# Swapping side chains on a minibinder against a PIN domain nuclease

A helical tyrosine sits among leucines and acidic side chains at this site on the target, a PIN domain nuclease from Pseudomonadota. The starting design, a 65-residue minibinder, reached that ring from two helices. All the structures and binding outcomes here came from computation, and none was measured.

Target sequence: MLLLDTHILVWLDQGSDLLGNRARRTIEAAYLREEVGVAAVSFWEIGTLIEQERLEFAGVLHEWRVALLNTGFIEIPPDGAIALTAVSLKNFLGDPVDRLIAATTLAEEARLVTADDRLLGHRSIRTINGMI

Starting binder: RRLRFDFPDTDDPAELRRESKRRFKAFVREARAAGLNFSEALKLRRAGHPRYLIRMEEERRRRGQ

A model of the two together, with the target as the first chain:
């Protein structure tokens, strides 16, 4: 499974050039195998960015989420084990959302598509560079 | 006989989701063959499900083979 970091999901949806062409093709191939997931907490992060006017978003966020899931993306909700894993991550100075996404990646035995250098360098998290 | 090209004749949400996913996966494969990337396919999906097949065919002709 590929898990998409929040900024990767946003870049994919917008068609942003910040998402690398190799990453875009890798996500497409995984999608066709029904192997692309998103942590549920990413929708909280997107909602927070919209509320803070740090992300421009047209339309209704909940309808967008429903459309994504109906397209075939897999939503991974956190559970207590994910929450406690997120607390216990060592050598990682991420905010709570970053830690929950990393913990979700570990729980799913997934690879995280990300452009965050702290995650790309983390030895415990399997990652794919979202910028290439 | 009336043509039902979009979705099955059912109100079951799970069946409608399975059909929607199946149709979009087929579209993604055709979009790649027409030179569209995955983000472009997603944008056409959002613009309107009844029309993305038409737009895909137009794009294939515009880009050639």
């Amino acid at each position: 499974m590929l898990l998409l970091d929040t900024h990767i999901l946003v870049w994919l949806d917008q068609g942003s050039d910040l998402l690398g062409n190799r990453a875009r093709r890798t996500i497409e191939a995984a999608y066709l195998r029904e192997e692309v997931g998103v942590a549920a907490v990413s929708f909280w992060e997107i909602g927070t960015l919209i509320e803070q006017e740090r992300l421009e978003f047209a339309g209704v966020l909940h309808e967008w989420r429903v459309a994504l899931l109906n397209t075939g993306f897999i939503e991974i909700p956190p559970d207590g084990a994910i929450a406690l894993t997120a607390v216990s991550l060592k050598n990682f100075l991420g905010d709570p959302v970053d830690r929950l996404i990393a913990a979700t990646t570990l729980a799913e035995e997934a690879r995280l598509v990300t452009a965050d250098d702290r995650l790309l360098g983390h030895r415990s998290i399997r990652t794919i560079n979202g910028m290439i | 006989r009336r043509l039902r090209f979009d979705f099955p004749d059912t109100d079951d949400p799970a069946e409608l989701r399975r059909e929607s996913k199946r149709r979009f996966k087929a579209f993604v494969r055709e979009a790649r063959a027409a030179g569209l990337n995955f983000s472009e396919a997603l944008k056409l999906r959002r613009a309107g499900h009844p029309r993305y097949l038409i737009r895909m065919e137009e794009e294939r002709r515009r880009r050639g083979q």

Each trial applied one or more swaps to the template, meaning the best design up to that point.

## Trial 1: L16V

Predicted binding with L16V improved greatly, and the variant became the template. In binder helix 1, Leu16 had made no stable target contact, and valine only grazed target Asn70. However, the binder shifted, bringing its Ser20 against Asn70 and its Lys21 backbone into a hydrogen bond with that residue's backbone. The benefit probably came from this repositioning.

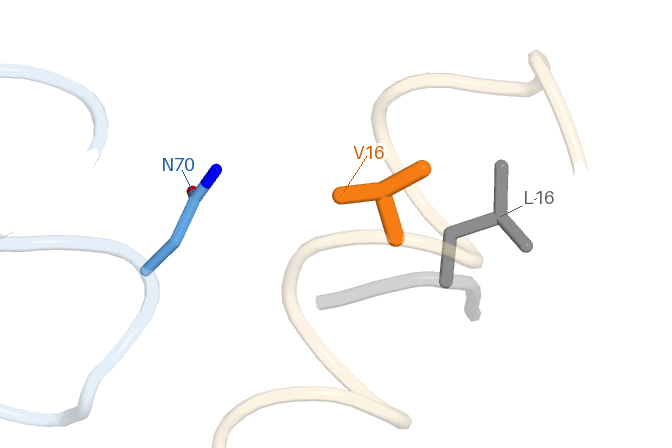
L16V beside target Asn70, with the old side chain gray, the new one orange and the target blue. These views use one predicted model apiece and draw its polar contacts as dashes; the text counts only contacts that most of the models share.

## Trial 2: R45M

The R45M variant's modelled engagement with the target intensified sharply, so this swap was also kept. Arg45, in binder helix 2, had hydrogen-bonded to target Thr71. Methionine gave up that bond but lay against both Thr71 and Ala67, and the pose moved again, bringing binder Phe7 onto Thr71. A flexible nonpolar chain plausibly suited these methyl-bearing residues better than a charged one.

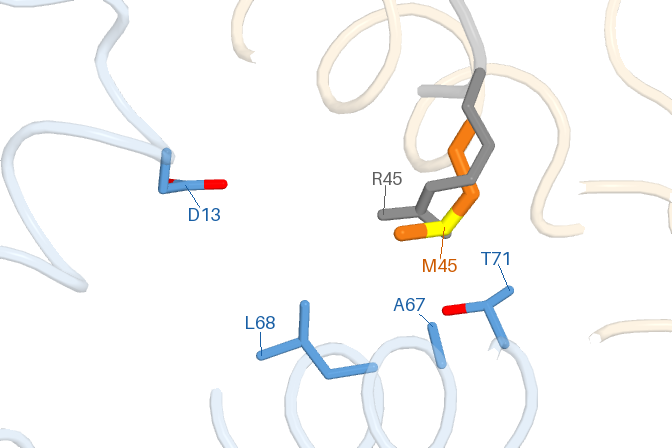
R45M with target Asp13, Ala67, Leu68 and Thr71.

## Trial 3: V16T+K25R+M45N+R46N

The expected effect of V16T+K25R+M45N+R46N on affinity was severely detrimental. No reliable bound arrangement emerged, so the new contacts were unknown. The swaps altered both recently improved positions, along with binder Lys25 and Arg46, which had formed salt bridges to target Glu34 and Asp13. No single swap could be blamed.

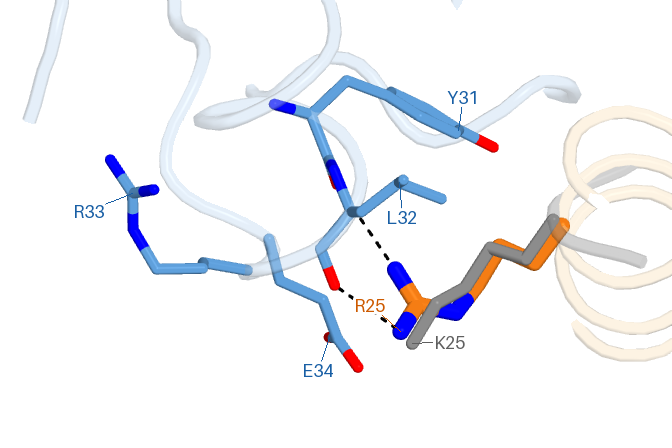
K25R with target Tyr31, Leu32, Arg33 and Glu34.

## Trial 4: K25A+R29Y+N37Q+Y52N

Computed binding with K25A+R29Y+N37Q+Y52N worsened greatly. Alanine in binder helix 1 lost Lys25's salt bridge to target Glu34 and its hydrogen bond to the Leu32 backbone. Binder Tyr29 still met Leu32, Gln37 only brushed target Arg24, and position 52 had no lasting contact either way. Binder Ser39 also lost its bond to Arg24. The missing polar links were a plausible cause, though none was isolated.

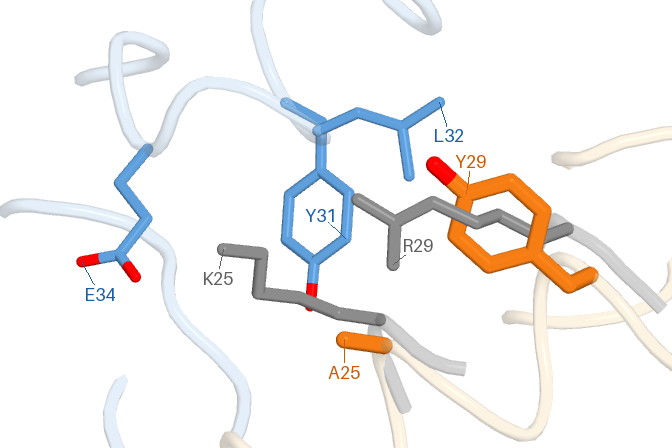
K25A+R29Y with target Tyr31, Leu32 and Glu34.

## Trial 5: L42Y

The L42Y variant's engagement was predicted to fade steeply. Leu42 in binder helix 2 had nestled against target Leu12 and Phe73. Tyrosine kept Phe73, reached Asp13 and Leu68 and hydrogen-bonded to Trp64, but left Leu12. Binder Ser39 lost its bond to the Leu12 backbone, and binder Met45 came off target Ala67, suggesting that the larger ring disturbed its neighbours.

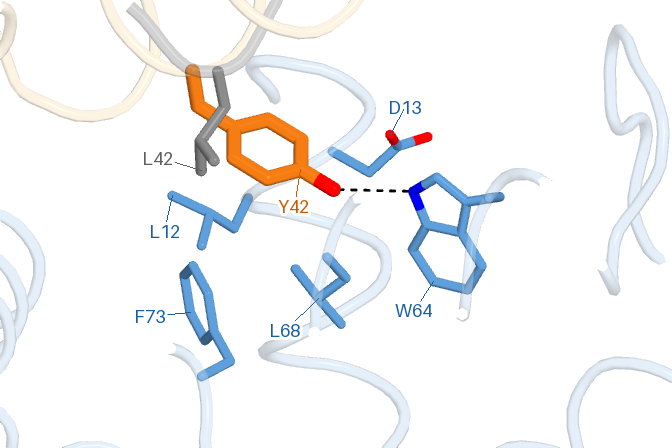
L42Y with target Leu12, Asp13, Trp64, Leu68 and Phe73.

## Trial 6: V28D

For predicted affinity, V28D was highly detrimental. Val28 in binder helix 1 had rested against target Glu28, Tyr31 and Leu32, whereas the variant could not be placed with confidence. Aspartate presumably paid both for burying a charge and for approaching an acidic residue.

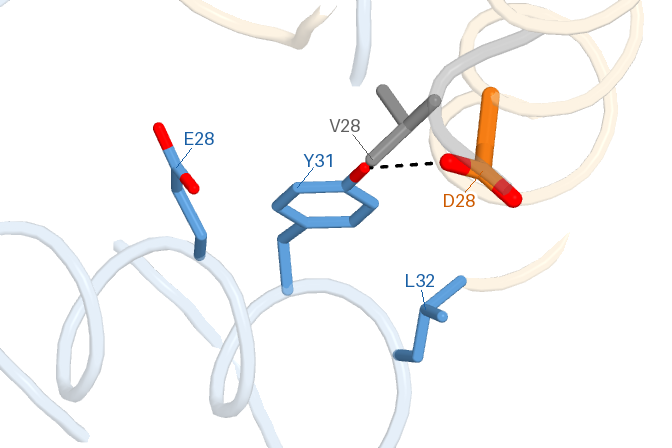
V28D with target Glu28, Tyr31 and Leu32.

## Trial 7: F24G

Binding with F24G was modelled as far weaker. Phe24 in binder helix 1 had spanned target Tyr31 and Thr71, while glycine scarcely reached Tyr31. Binder Lys21 also lost its bonds to target Glu34 and Asn70. The ring probably supplied packing and steadied nearby contacts, and glycine may have loosened the helix too.

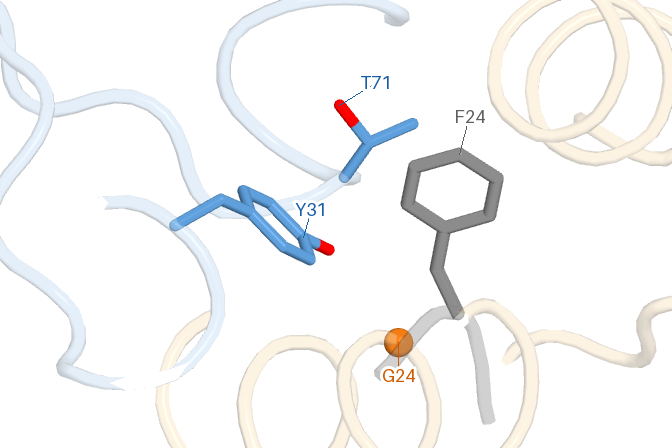
F24G with target Tyr31 and Thr71.

## Trial 8: K25Y

The K25Y variant's computed engagement faded, clearly but not drastically. Tyrosine stayed against target Tyr31 and Glu34 but made neither the Glu34 salt bridge nor the Leu32 backbone hydrogen bond. Packing alone apparently could not replace lysine's charged tip.

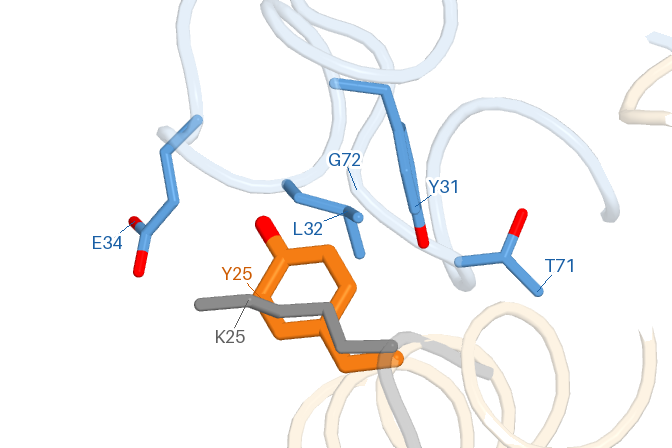
K25Y with target Tyr31, Leu32, Glu34, Thr71 and Gly72.

## Trial 9: R17F+K25E+R51H+R55H

The predicted effect of R17F+K25E+R51H+R55H on affinity was strongly detrimental. In binder helix 1, Phe17 sat more fully on target Leu69 and Asn70, while Glu25 put a negative charge beside target Glu34. In helix 2, His51 kept contact with target Glu63, but His55 lost target Val60. Turning a salt bridge into repulsion was a reasonable suspect, although the other swaps may have contributed.

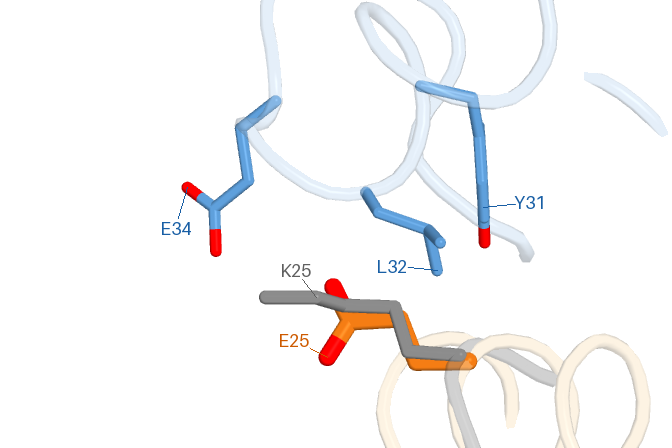
K25E with target Tyr31, Leu32 and Glu34.

## Trial 10: K21W

Expected binding with K21W worsened sharply. Lys21 in binder helix 1 had made a salt bridge to target Glu34 and a backbone hydrogen bond to Asn70. Tryptophan touched target Tyr31, Glu34 and Gly72 but made neither bond. The binder shifted, and its Phe7, Ser20 and Lys25 each lost packing, so both added bulk and lost charge may have mattered.

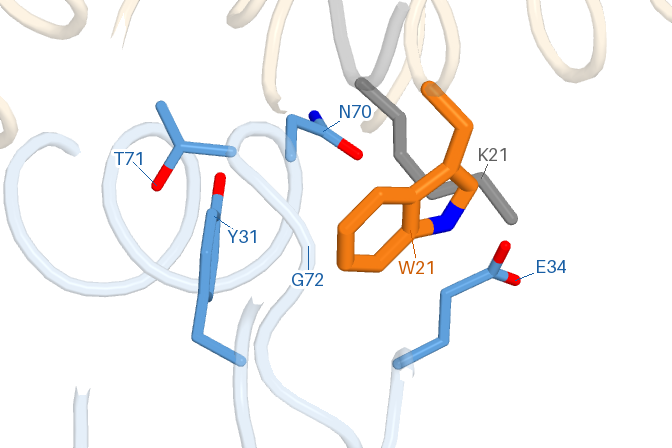
K21W with target Tyr31, Glu34, Asn70, Thr71 and Gly72.

## Trial 11: K21Y+R29A+S39L+K43R

The K21Y+R29A+S39L+K43R variant's predicted engagement fell away steeply, with no trustworthy complex to inspect. In the template, binder Lys21 had paired with target Glu34, Arg29 had leaned on Leu32, Ser39 had hydrogen-bonded to Leu12 and Arg24, and Lys43 had skimmed Gln14. Removing the lysine's charge and the serine's hydroxyl together could have caused the decline.

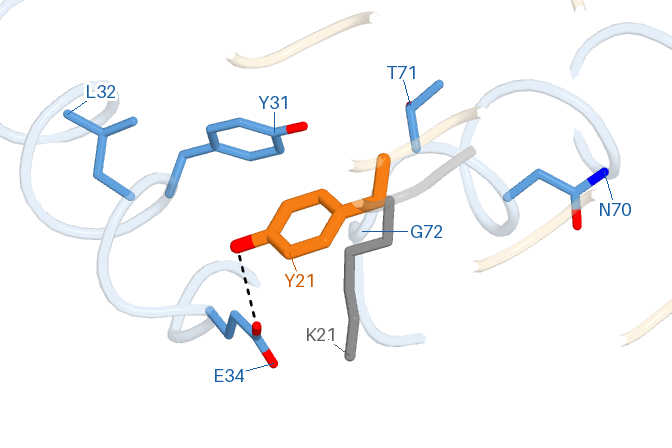
K21Y with target Tyr31, Leu32, Glu34, Asn70, Thr71 and Gly72.

## Trial 12: N37Y

The effect of N37Y on computed affinity was very detrimental. Asn37, in the loop before binder helix 2, had lain against target Arg24, while tyrosine found no steady partner. Nearby, binder Ser39 still touched the target but lost its hydrogen bonds to Arg24 and the Leu12 backbone. Since the Arg24 bond had also vanished in the variant containing N37Q, asparagine may have helped position the serine.

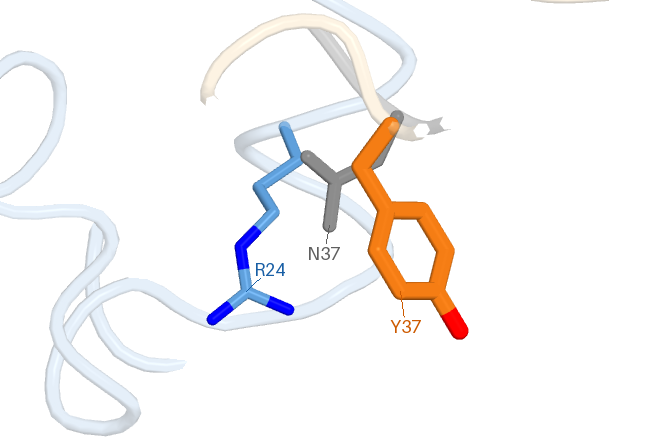
N37Y with target Arg24.

## Trial 13: K25W

Binding with K25W was predicted to worsen greatly. Tryptophan retained the hydrogen bond to the target's Leu32 backbone but gave up Tyr31 and Glu34. Among other losses, the salt bridge from binder Arg32 to target Glu28 broke. As with tyrosine, the missing charge probably hurt, and here the disruption spread further.

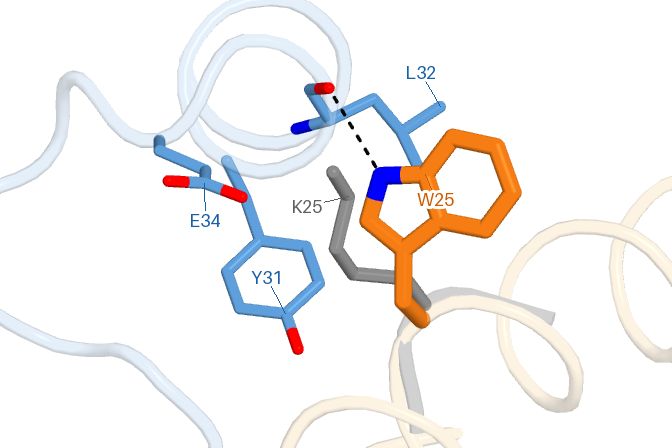
K25W with target Tyr31, Leu32 and Glu34.

## Trial 14: F38R

The F38R variant's modelled engagement faded drastically, and its placement on the target was uncertain. Phe38 in binder helix 2 had occupied a largely nonpolar patch formed by target Leu12, Ile27, Glu28, Tyr31 and Phe73. Arginine's charged group was probably too costly to bury there, even with Glu28 nearby.

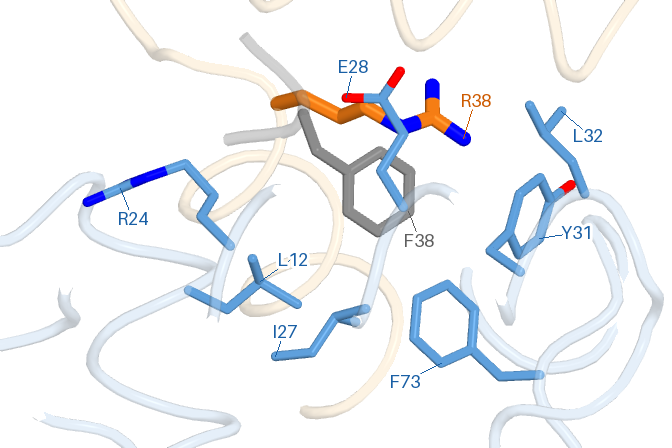
F38R, overlaid on the template's pose, with target Leu12, Arg24, Ile27, Glu28, Tyr31, Leu32 and Phe73.

## Trial 15: R2N+D6E+S20G+H49W

The expected effect of R2N+D6E+S20G+H49W on affinity was beneficial, and all four swaps entered the template. Binder loop positions 2 and 6 had no lasting target contact before or after. In helix 1, Gly20 only grazed target Asn70 and Thr71, whereas serine had sat against Asn70.

In helix 2, Trp49 kept histidine's contacts with target Glu63 and Ala67, added Val66 and hydrogen-bonded to Glu63. Binder Phe5 and Phe7 also gained packing along that target helix. The indole, with its broad face and hydrogen-bond donor, was a plausible contributor, but H49W was never tried alone.

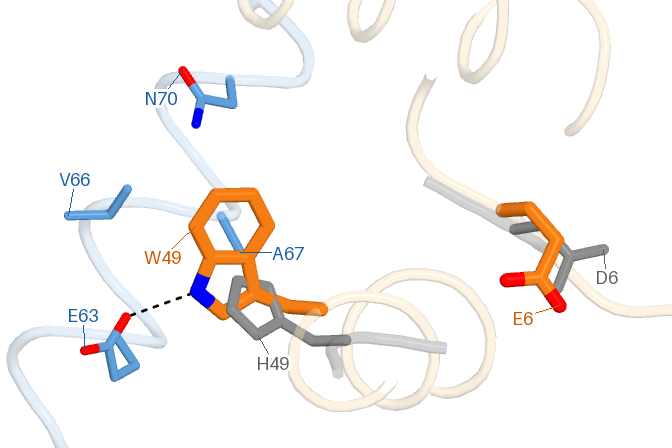
H49W+D6E with target Glu63, Val66, Ala67 and Asn70.

## Trial 16: R17Q+G20R+F24M+S39N

Predicted binding with R17Q+G20R+F24M+S39N worsened greatly, so the template stood. Binder Gln17 lost a light touch on the target, while Arg20 gained a hydrogen bond to target Asn70. Binder Met24 kept target Thr71 but lost Tyr31, and binder Asn39 bonded to target Arg24 but no longer to the Leu12 backbone. Binder Phe5 and Phe7 also lost packing. Together, these losses seemingly outweighed the new contacts.

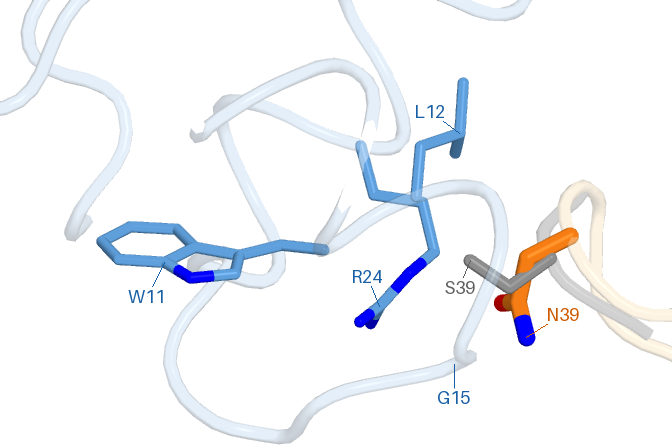
S39N with target Trp11, Leu12, Gly15 and Arg24.

## The resulting design and what the target wants

The best design came from trial 15. It carried R2N+D6E+L16V+S20G+R45M+H49W and was predicted to bind far better than the start, with a confidently modelled interface.

Final binder: RNLRFEFPDTDDPAEVRREGKRRFKAFVREARAAGLNFSEALKLMRAGWPRYLIRMEEERRRRGQ

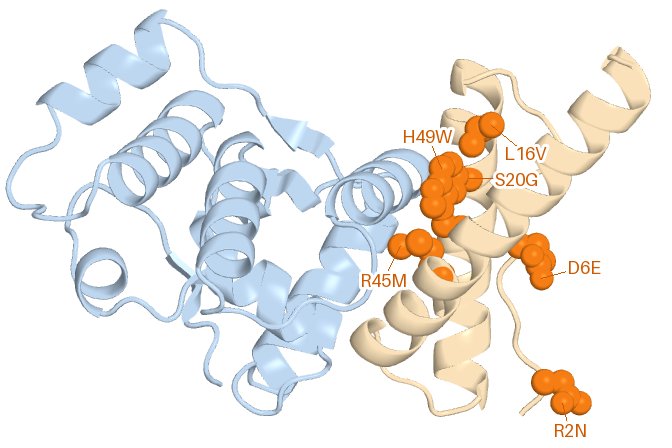
The final complex, with the target pale blue, the binder pale orange and side chains that differ from the start as orange spheres.

The predictions favored a nonpolar centre, with binder Phe24, Val28 and Phe38 around target Tyr31, and binder Leu42 against target Leu12 and Phe73. Along the target helix from Glu63 to Thr71, they preferred valine to leucine at binder position 16 and methionine to arginine at 45. Tryptophan at 49 was supported only as part of a group.

Around that centre, they favored binder lysines at 21 and 25 facing target Glu34, and small polar residues at 37 and 39 near target Arg24. Binder Arg32 and Arg46 supplied further salt bridges to target Glu28 and Asp13, though neither was tested alone.

The changes they disfavored in the binder were charge in the nonpolar centre, removal of the ring at 24, and bulky aromatics at 21, 25, 37 or 42, even where those made new contacts.